# Antibody Fv variants against a bacterial four helix bundle protein

The target was a bacterial four helix bundle protein: MYHSFEDLDVWKKACRLATDTYTALKECRDYGLKDQMTRAAVSVASNIAEGAERDSKAEFARFMHIAKGSAAELRTQLYIATRLGVIPAPRAQELVEETKHIAAMLQNLTAKVHVKPKT

Starting Fv (numbered sequentially along each chain, with heavy and light residues prefixed H: and L:, and target residues unprefixed): VH: QVQLVQSGAEVKKPGSSVKVSCKASGGSFKNKLFSWVRQAPGQGLEYLGEVLPMFDIINYNKKFKGRVTITADKSTSTAYMELSSLRSEDTAVYYCARGLGKQKKKKKARDYWGQGTMVTVSS VL: DVVMTQSPLSLPVTLGQPASISCRSSQSLLLLPDLIFFNWFQQRPGQSPRRLIYKASNRNSGVPDRFSGSGSGTDFTLKISRVEAEDVGVYYCMQTLESPKTFGQGTKLEIK

All structures and binding outcomes were computed, and none came from experiment.

## H:K102Q

In CDR-H3, H:K102 lay against E53 and formed a salt bridge with it. The swap to glutamine strengthened the predicted interaction, and this mutant became the running best. H:Q102 rested against E6 instead, with its backbone hydrogen-bonded to D7. Elsewhere, H:L52 reached target H3 and H:M54 left D55. Removing the positive charge may have let the loop settle more favorably.

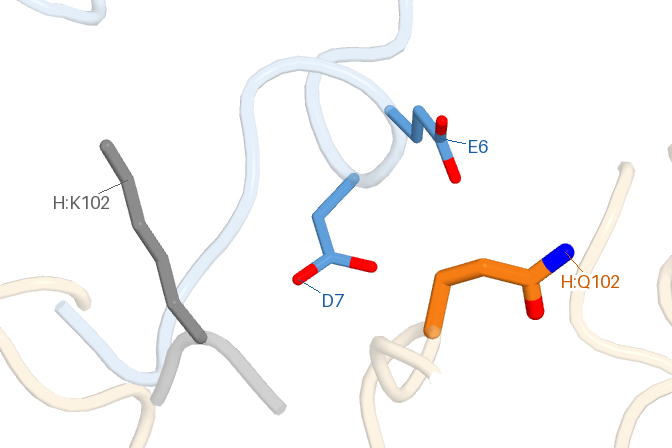
H:K102Q with the old binder overlaid on the new pose, showing the old side chain in gray, the new one in orange and target E6 and D7 in blue. Dashes in these pictures mark polar contacts in a single prediction; the text counts only contacts that most of the models share.

## L:F37S

The ring of L:F37, in CDR-L1, leaned on K12. The computed verdict on serine was a large loss, and the swap was dropped. L:S37 kept no stable contact, and H:L52 parted from target H3. Serine was probably too small to replace an aromatic face against the lysine's long aliphatic stem.

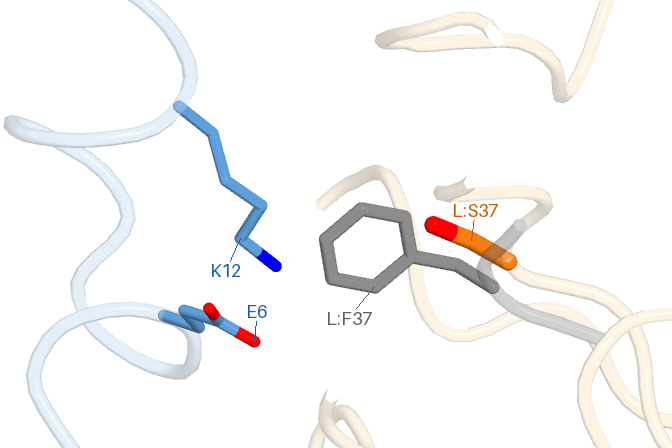
L:F37S with target E6 and K12.

## H:L33I + H:I57E

H:L33 in CDR-H1 grazed target H3 and D7, while H:I57 in CDR-H2 touched L109. The double mutant was predicted to be inferior to the running best. H:I33 contacted D7, H:E57 traded L109 for a salt bridge with K112, and H:F55 reached V113. Placing a carboxylate beside a hydrophobic patch may have cost more than the bridge returned, although neither swap was tested alone.

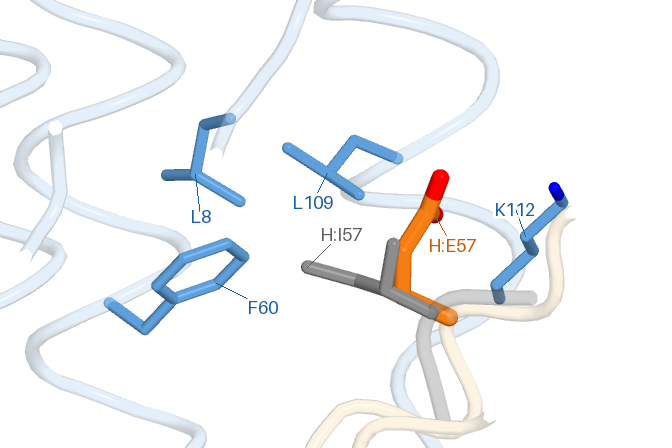
H:I57E with target L8, F60, L109 and K112.

## H:F55Y + H:Q102R

H:F55 in CDR-H2 sat against F60, and H:Q102 engaged E6 and D7. The modelled outcome was a loss of binding. Those contacts nevertheless survived, with H:Y55 adding a hydrogen bond to the A52 backbone and H:R102 a salt bridge with E6. The contacts did not explain the loss, though burying a hydroxyl or restoring the loop's positive charge could have contributed.

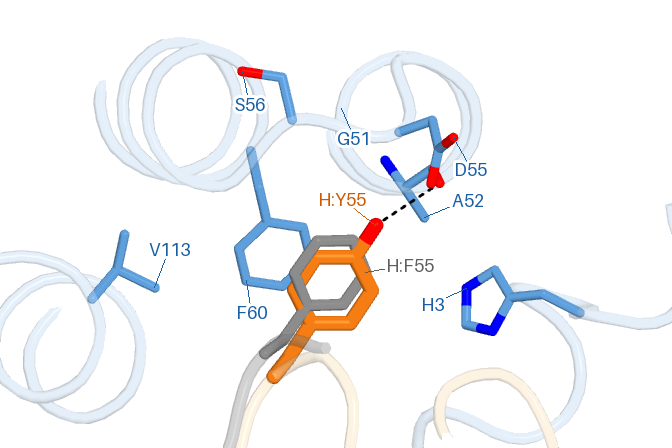
H:F55Y with nearby target residues, including A52 and F60.

## H:L52T + H:G101N

H:L52 in CDR-H2 contacted target H3, and H:G101 in CDR-H3 only brushed D7. Together, the swaps weakened the predicted interaction. H:T52 had no persistent partner, whereas H:N101 pressed against D7. The cause may have been the lost leucine contact, the loss of glycine's backbone freedom, or both.

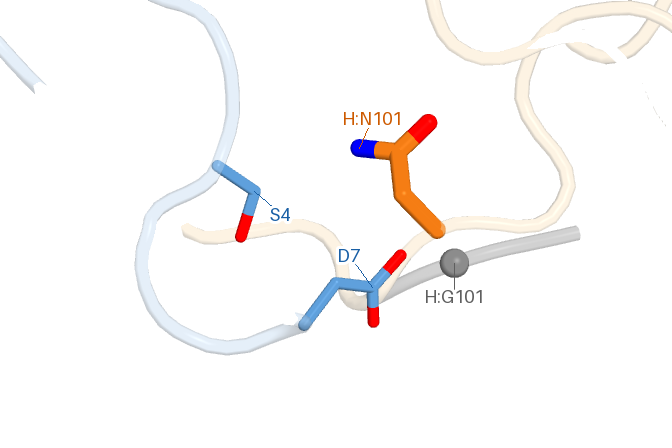
H:G101N with target S4 and D7.

## L:L97R

L:L97 in CDR-L3 touched K12 and hydrogen-bonded to it through its own backbone. For arginine, the verdict was a predicted loss. L:R97 gave up both interactions and sat near R16, which lost its salt bridge with L:E98. Repulsion between the two arginines was the likely reason.

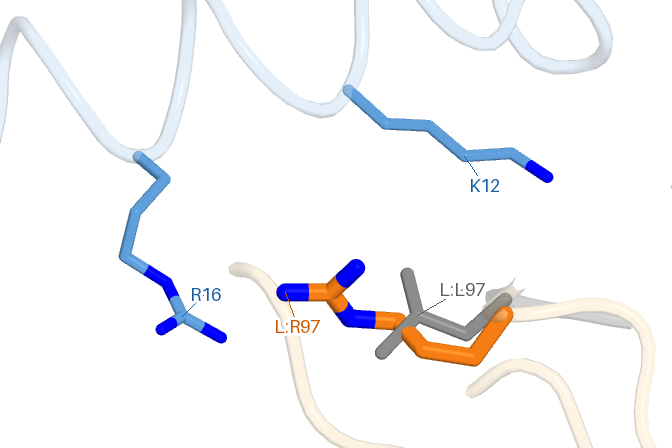
L:L97R with target K12 and R16.

## L:L31W

L:L31 in CDR-L1 nestled against the helical surface formed by W11, K12, C15 and R16. Tryptophan made the binder far inferior to the running best in predicted binding. L:W31 touched the same residues, so its contacts alone did not account for the result. The bulky indole may have shifted the fit, as H:E50 now approached the like-charged D7.

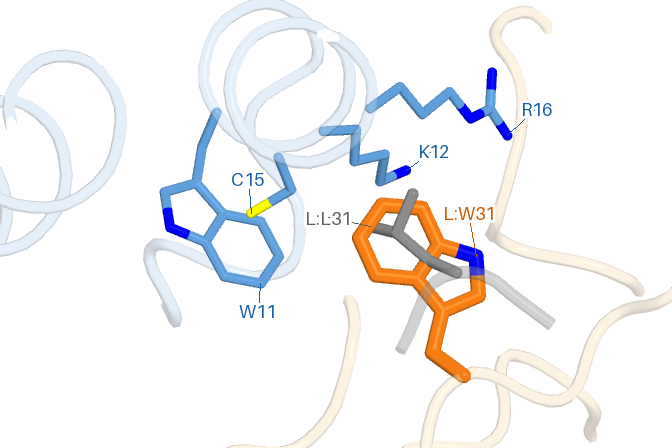
L:L31W with target W11, K12, C15 and R16.

## H:K32M + L:K55M

H:K32 in CDR-H1 lay along Y2, and L:K55 in CDR-L2 scarcely reached E6. The outcome was no real change in computed binding, and the running best stood. H:M32 kept Y2 and added M1, while L:M55 made no lasting contact. Neither lysine's charge seemed essential, though opposing effects could have cancelled.

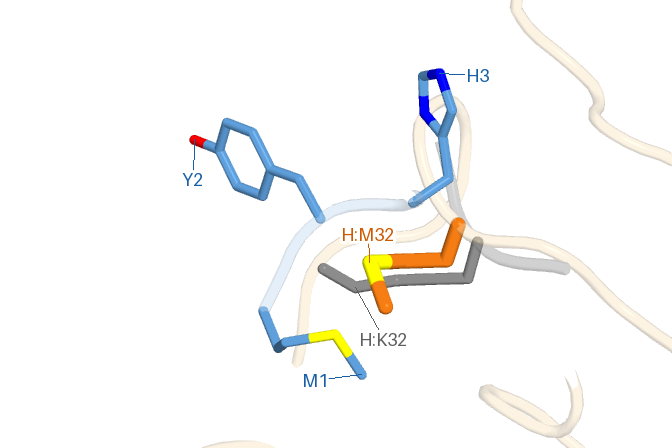
H:K32M with target M1, Y2 and H3.

## H:N31H

H:N31 in CDR-H1 touched M1 at the target's N-terminus. Histidine left the predicted interaction essentially unchanged and was not kept. H:H31 contacted both M1 and Y2 and formed a main-chain hydrogen bond with the backbone of target H3. Ordering a flexible terminus may have offset the benefit of these additions.

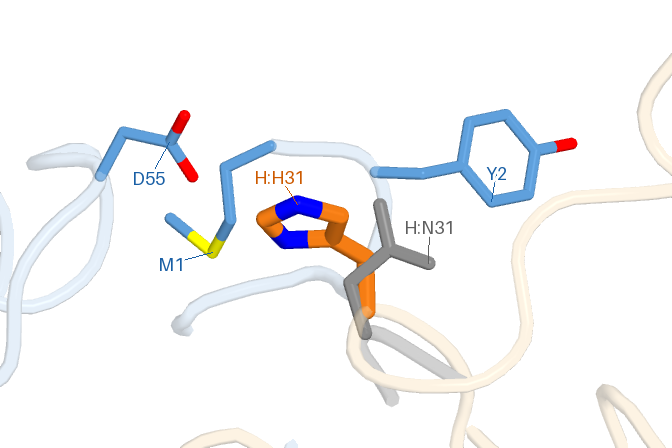
H:N31H with target M1, Y2 and D55.

## H:Q102E

H:Q102 rested on E6, with its backbone bonded to D7. The computed verdict on glutamate was neutral, so glutamine stayed. H:E102 lost both interactions and only skimmed target H3. This suggested that the earlier gain owed more to removing lysine than to glutamine's particular contacts.

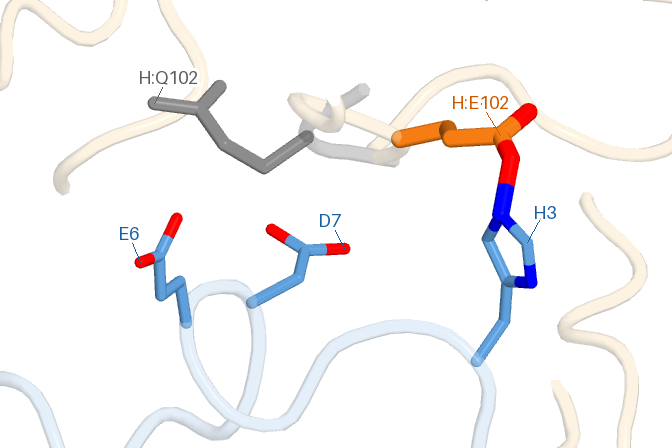
H:Q102E with target H3, E6 and D7.

## H:R110K

H:R110 in CDR-H3 had no consistent contact with the target. The lysine mutant was predicted to bind on par with the running best and was not carried forward. H:K110 also lacked a partner, and a charge-preserving swap away from the interface presumably had little to disturb.

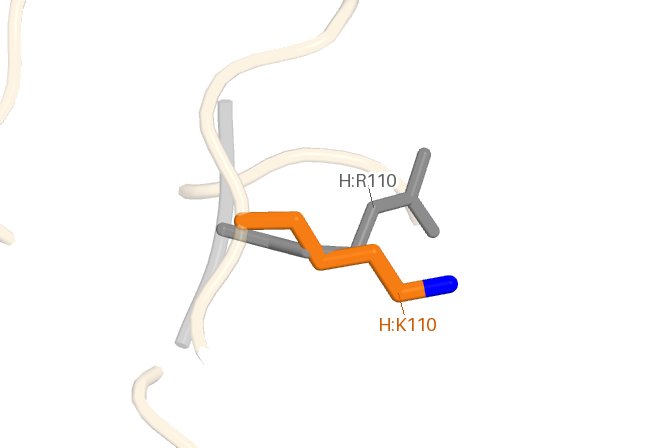
H:R110K, with no target residue close enough to be drawn.

## L:L31K

L:L31 covered the patch spanning W11, K12, C15 and R16. The outcome with lysine was a large loss of predicted binding. The mutant could not be placed reliably on the target, so no new contacts could be assigned. A positive charge probably suited neither the nonpolar W11 and C15 nor the basic K12 and R16.

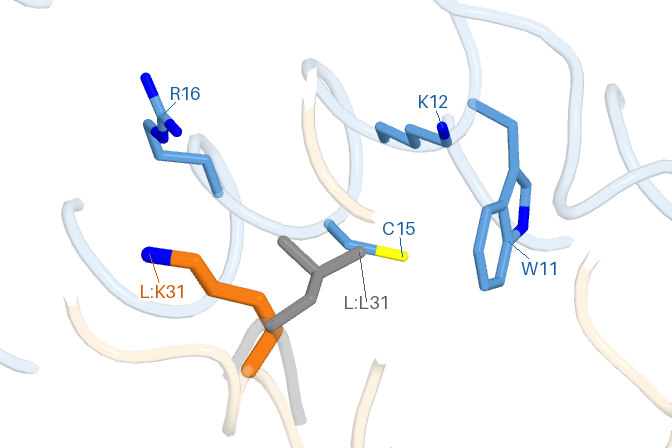
L:L31K with target W11, K12, C15 and R16.

## L:F37Y

L:F37 held its ring against K12. Tyrosine strengthened the modelled interaction and was carried into the running best. L:Y37 preserved the K12 contact and added a hydrogen bond to the E6 backbone. Given the serine result, a hydroxyl apparently helped when a ring both maintained the packing and carried it within reach.

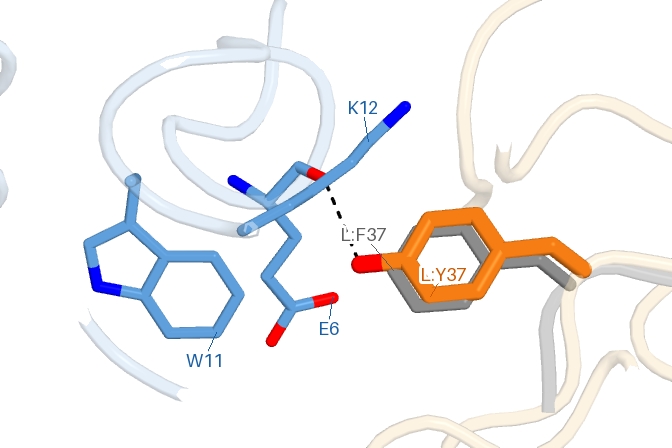
L:F37Y with target E6, W11 and K12.

## H:N31R + H:K32H

In the running best, H:N31 made only glancing contact with target M1, Y2 and H3, and H:K32 lay against Y2. The verdict was a predicted gain, and both swaps were kept. H:R31 ran along M1 and Y2, formed backbone-to-backbone hydrogen bonds with target Y2 and H3, and made a salt bridge with D55. H:H32 retained Y2, which H:S28 now also touched, while H:L33 met target H3.

The D55 bridge, absent with H:N31H, was a plausible source of the gain, but the two swaps were not separated. The gain came even though H:E50 approached D7, which argued against that proximity alone explaining the L:L31W result.

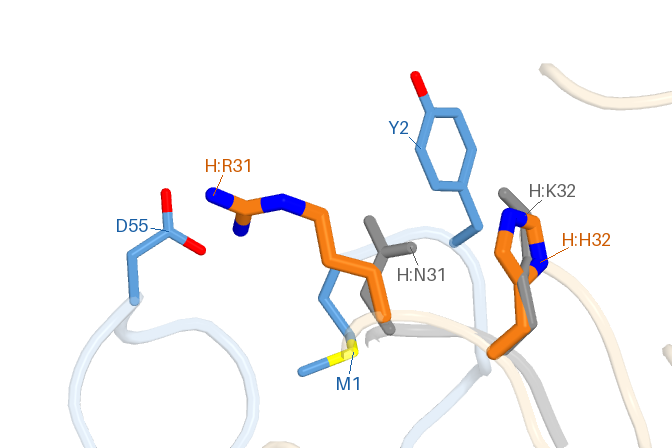
H:N31R + H:K32H with target M1, Y2 and D55.

## H:F55M

By this point, H:F55 was surrounded by M1, A52, K57 and F60. Methionine made the binder inferior to the running best in expected binding. H:M55 kept M1, K57 and F60 but lost A52. In addition, H:D56 no longer lay against K57, and framework residue H:K74 came near that like-charged lysine. A flexible chain probably filled this site less well than a rigid ring.

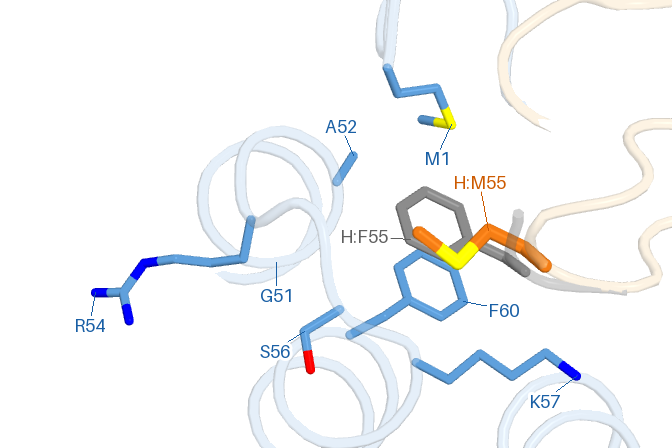
H:F55M with nearby target residues, including M1, A52, K57 and F60.

## Final design and interface preferences

The best variant carried H:N31R + H:K32H + H:K102Q + L:F37Y. It ranked far above the start in predicted binding, with a confidently modelled interface.

Final Fv: VH: QVQLVQSGAEVKKPGSSVKVSCKASGGSFKRHLFSWVRQAPGQGLEYLGEVLPMFDIINYNKKFKGRVTITADKSTSTAYMELSSLRSEDTAVYYCARGLGQQKKKKKARDYWGQGTMVTVSS VL: DVVMTQSPLSLPVTLGQPASISCRSSQSLLLLPDLIYFNWFQQRPGQSPRRLIYKASNRNSGVPDRFSGSGSGTDFTLKISRVEAEDVGVYYCMQTLESPKTFGQGTKLEIK

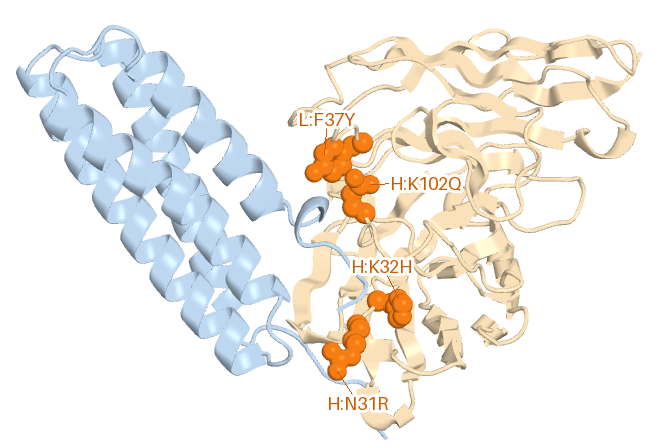
The final complex, with the target in pale blue, the binder in pale orange and side chains differing from the start as orange spheres.

On the helix bearing W11, K12 and R16, the predictions favored a medium-sized hydrophobic residue at L:31 and an aromatic one at L:37, preferably tyrosine. Tryptophan or lysine at L:31 and serine at L:37 produced the largest computed losses. Arginine at L:97, beside the bridge between L:E98 and R16, was also disfavored.

Around F60 and L109, the predictions favored phenylalanine at H:55 and, on the evidence of a double mutant, a hydrophobic residue over an acid at H:57. Along the target's N-terminus, they favored glutamine or glutamate over lysine at H:102, and arginine at H:31, reaching D55, paired with histidine at H:32. Keeping H:L52 and H:G101 was preferable to replacing them with threonine and asparagine. Overall, the predictions favored polar contacts added to intact hydrophobic packing, and a new salt bridge was no guarantee of improvement.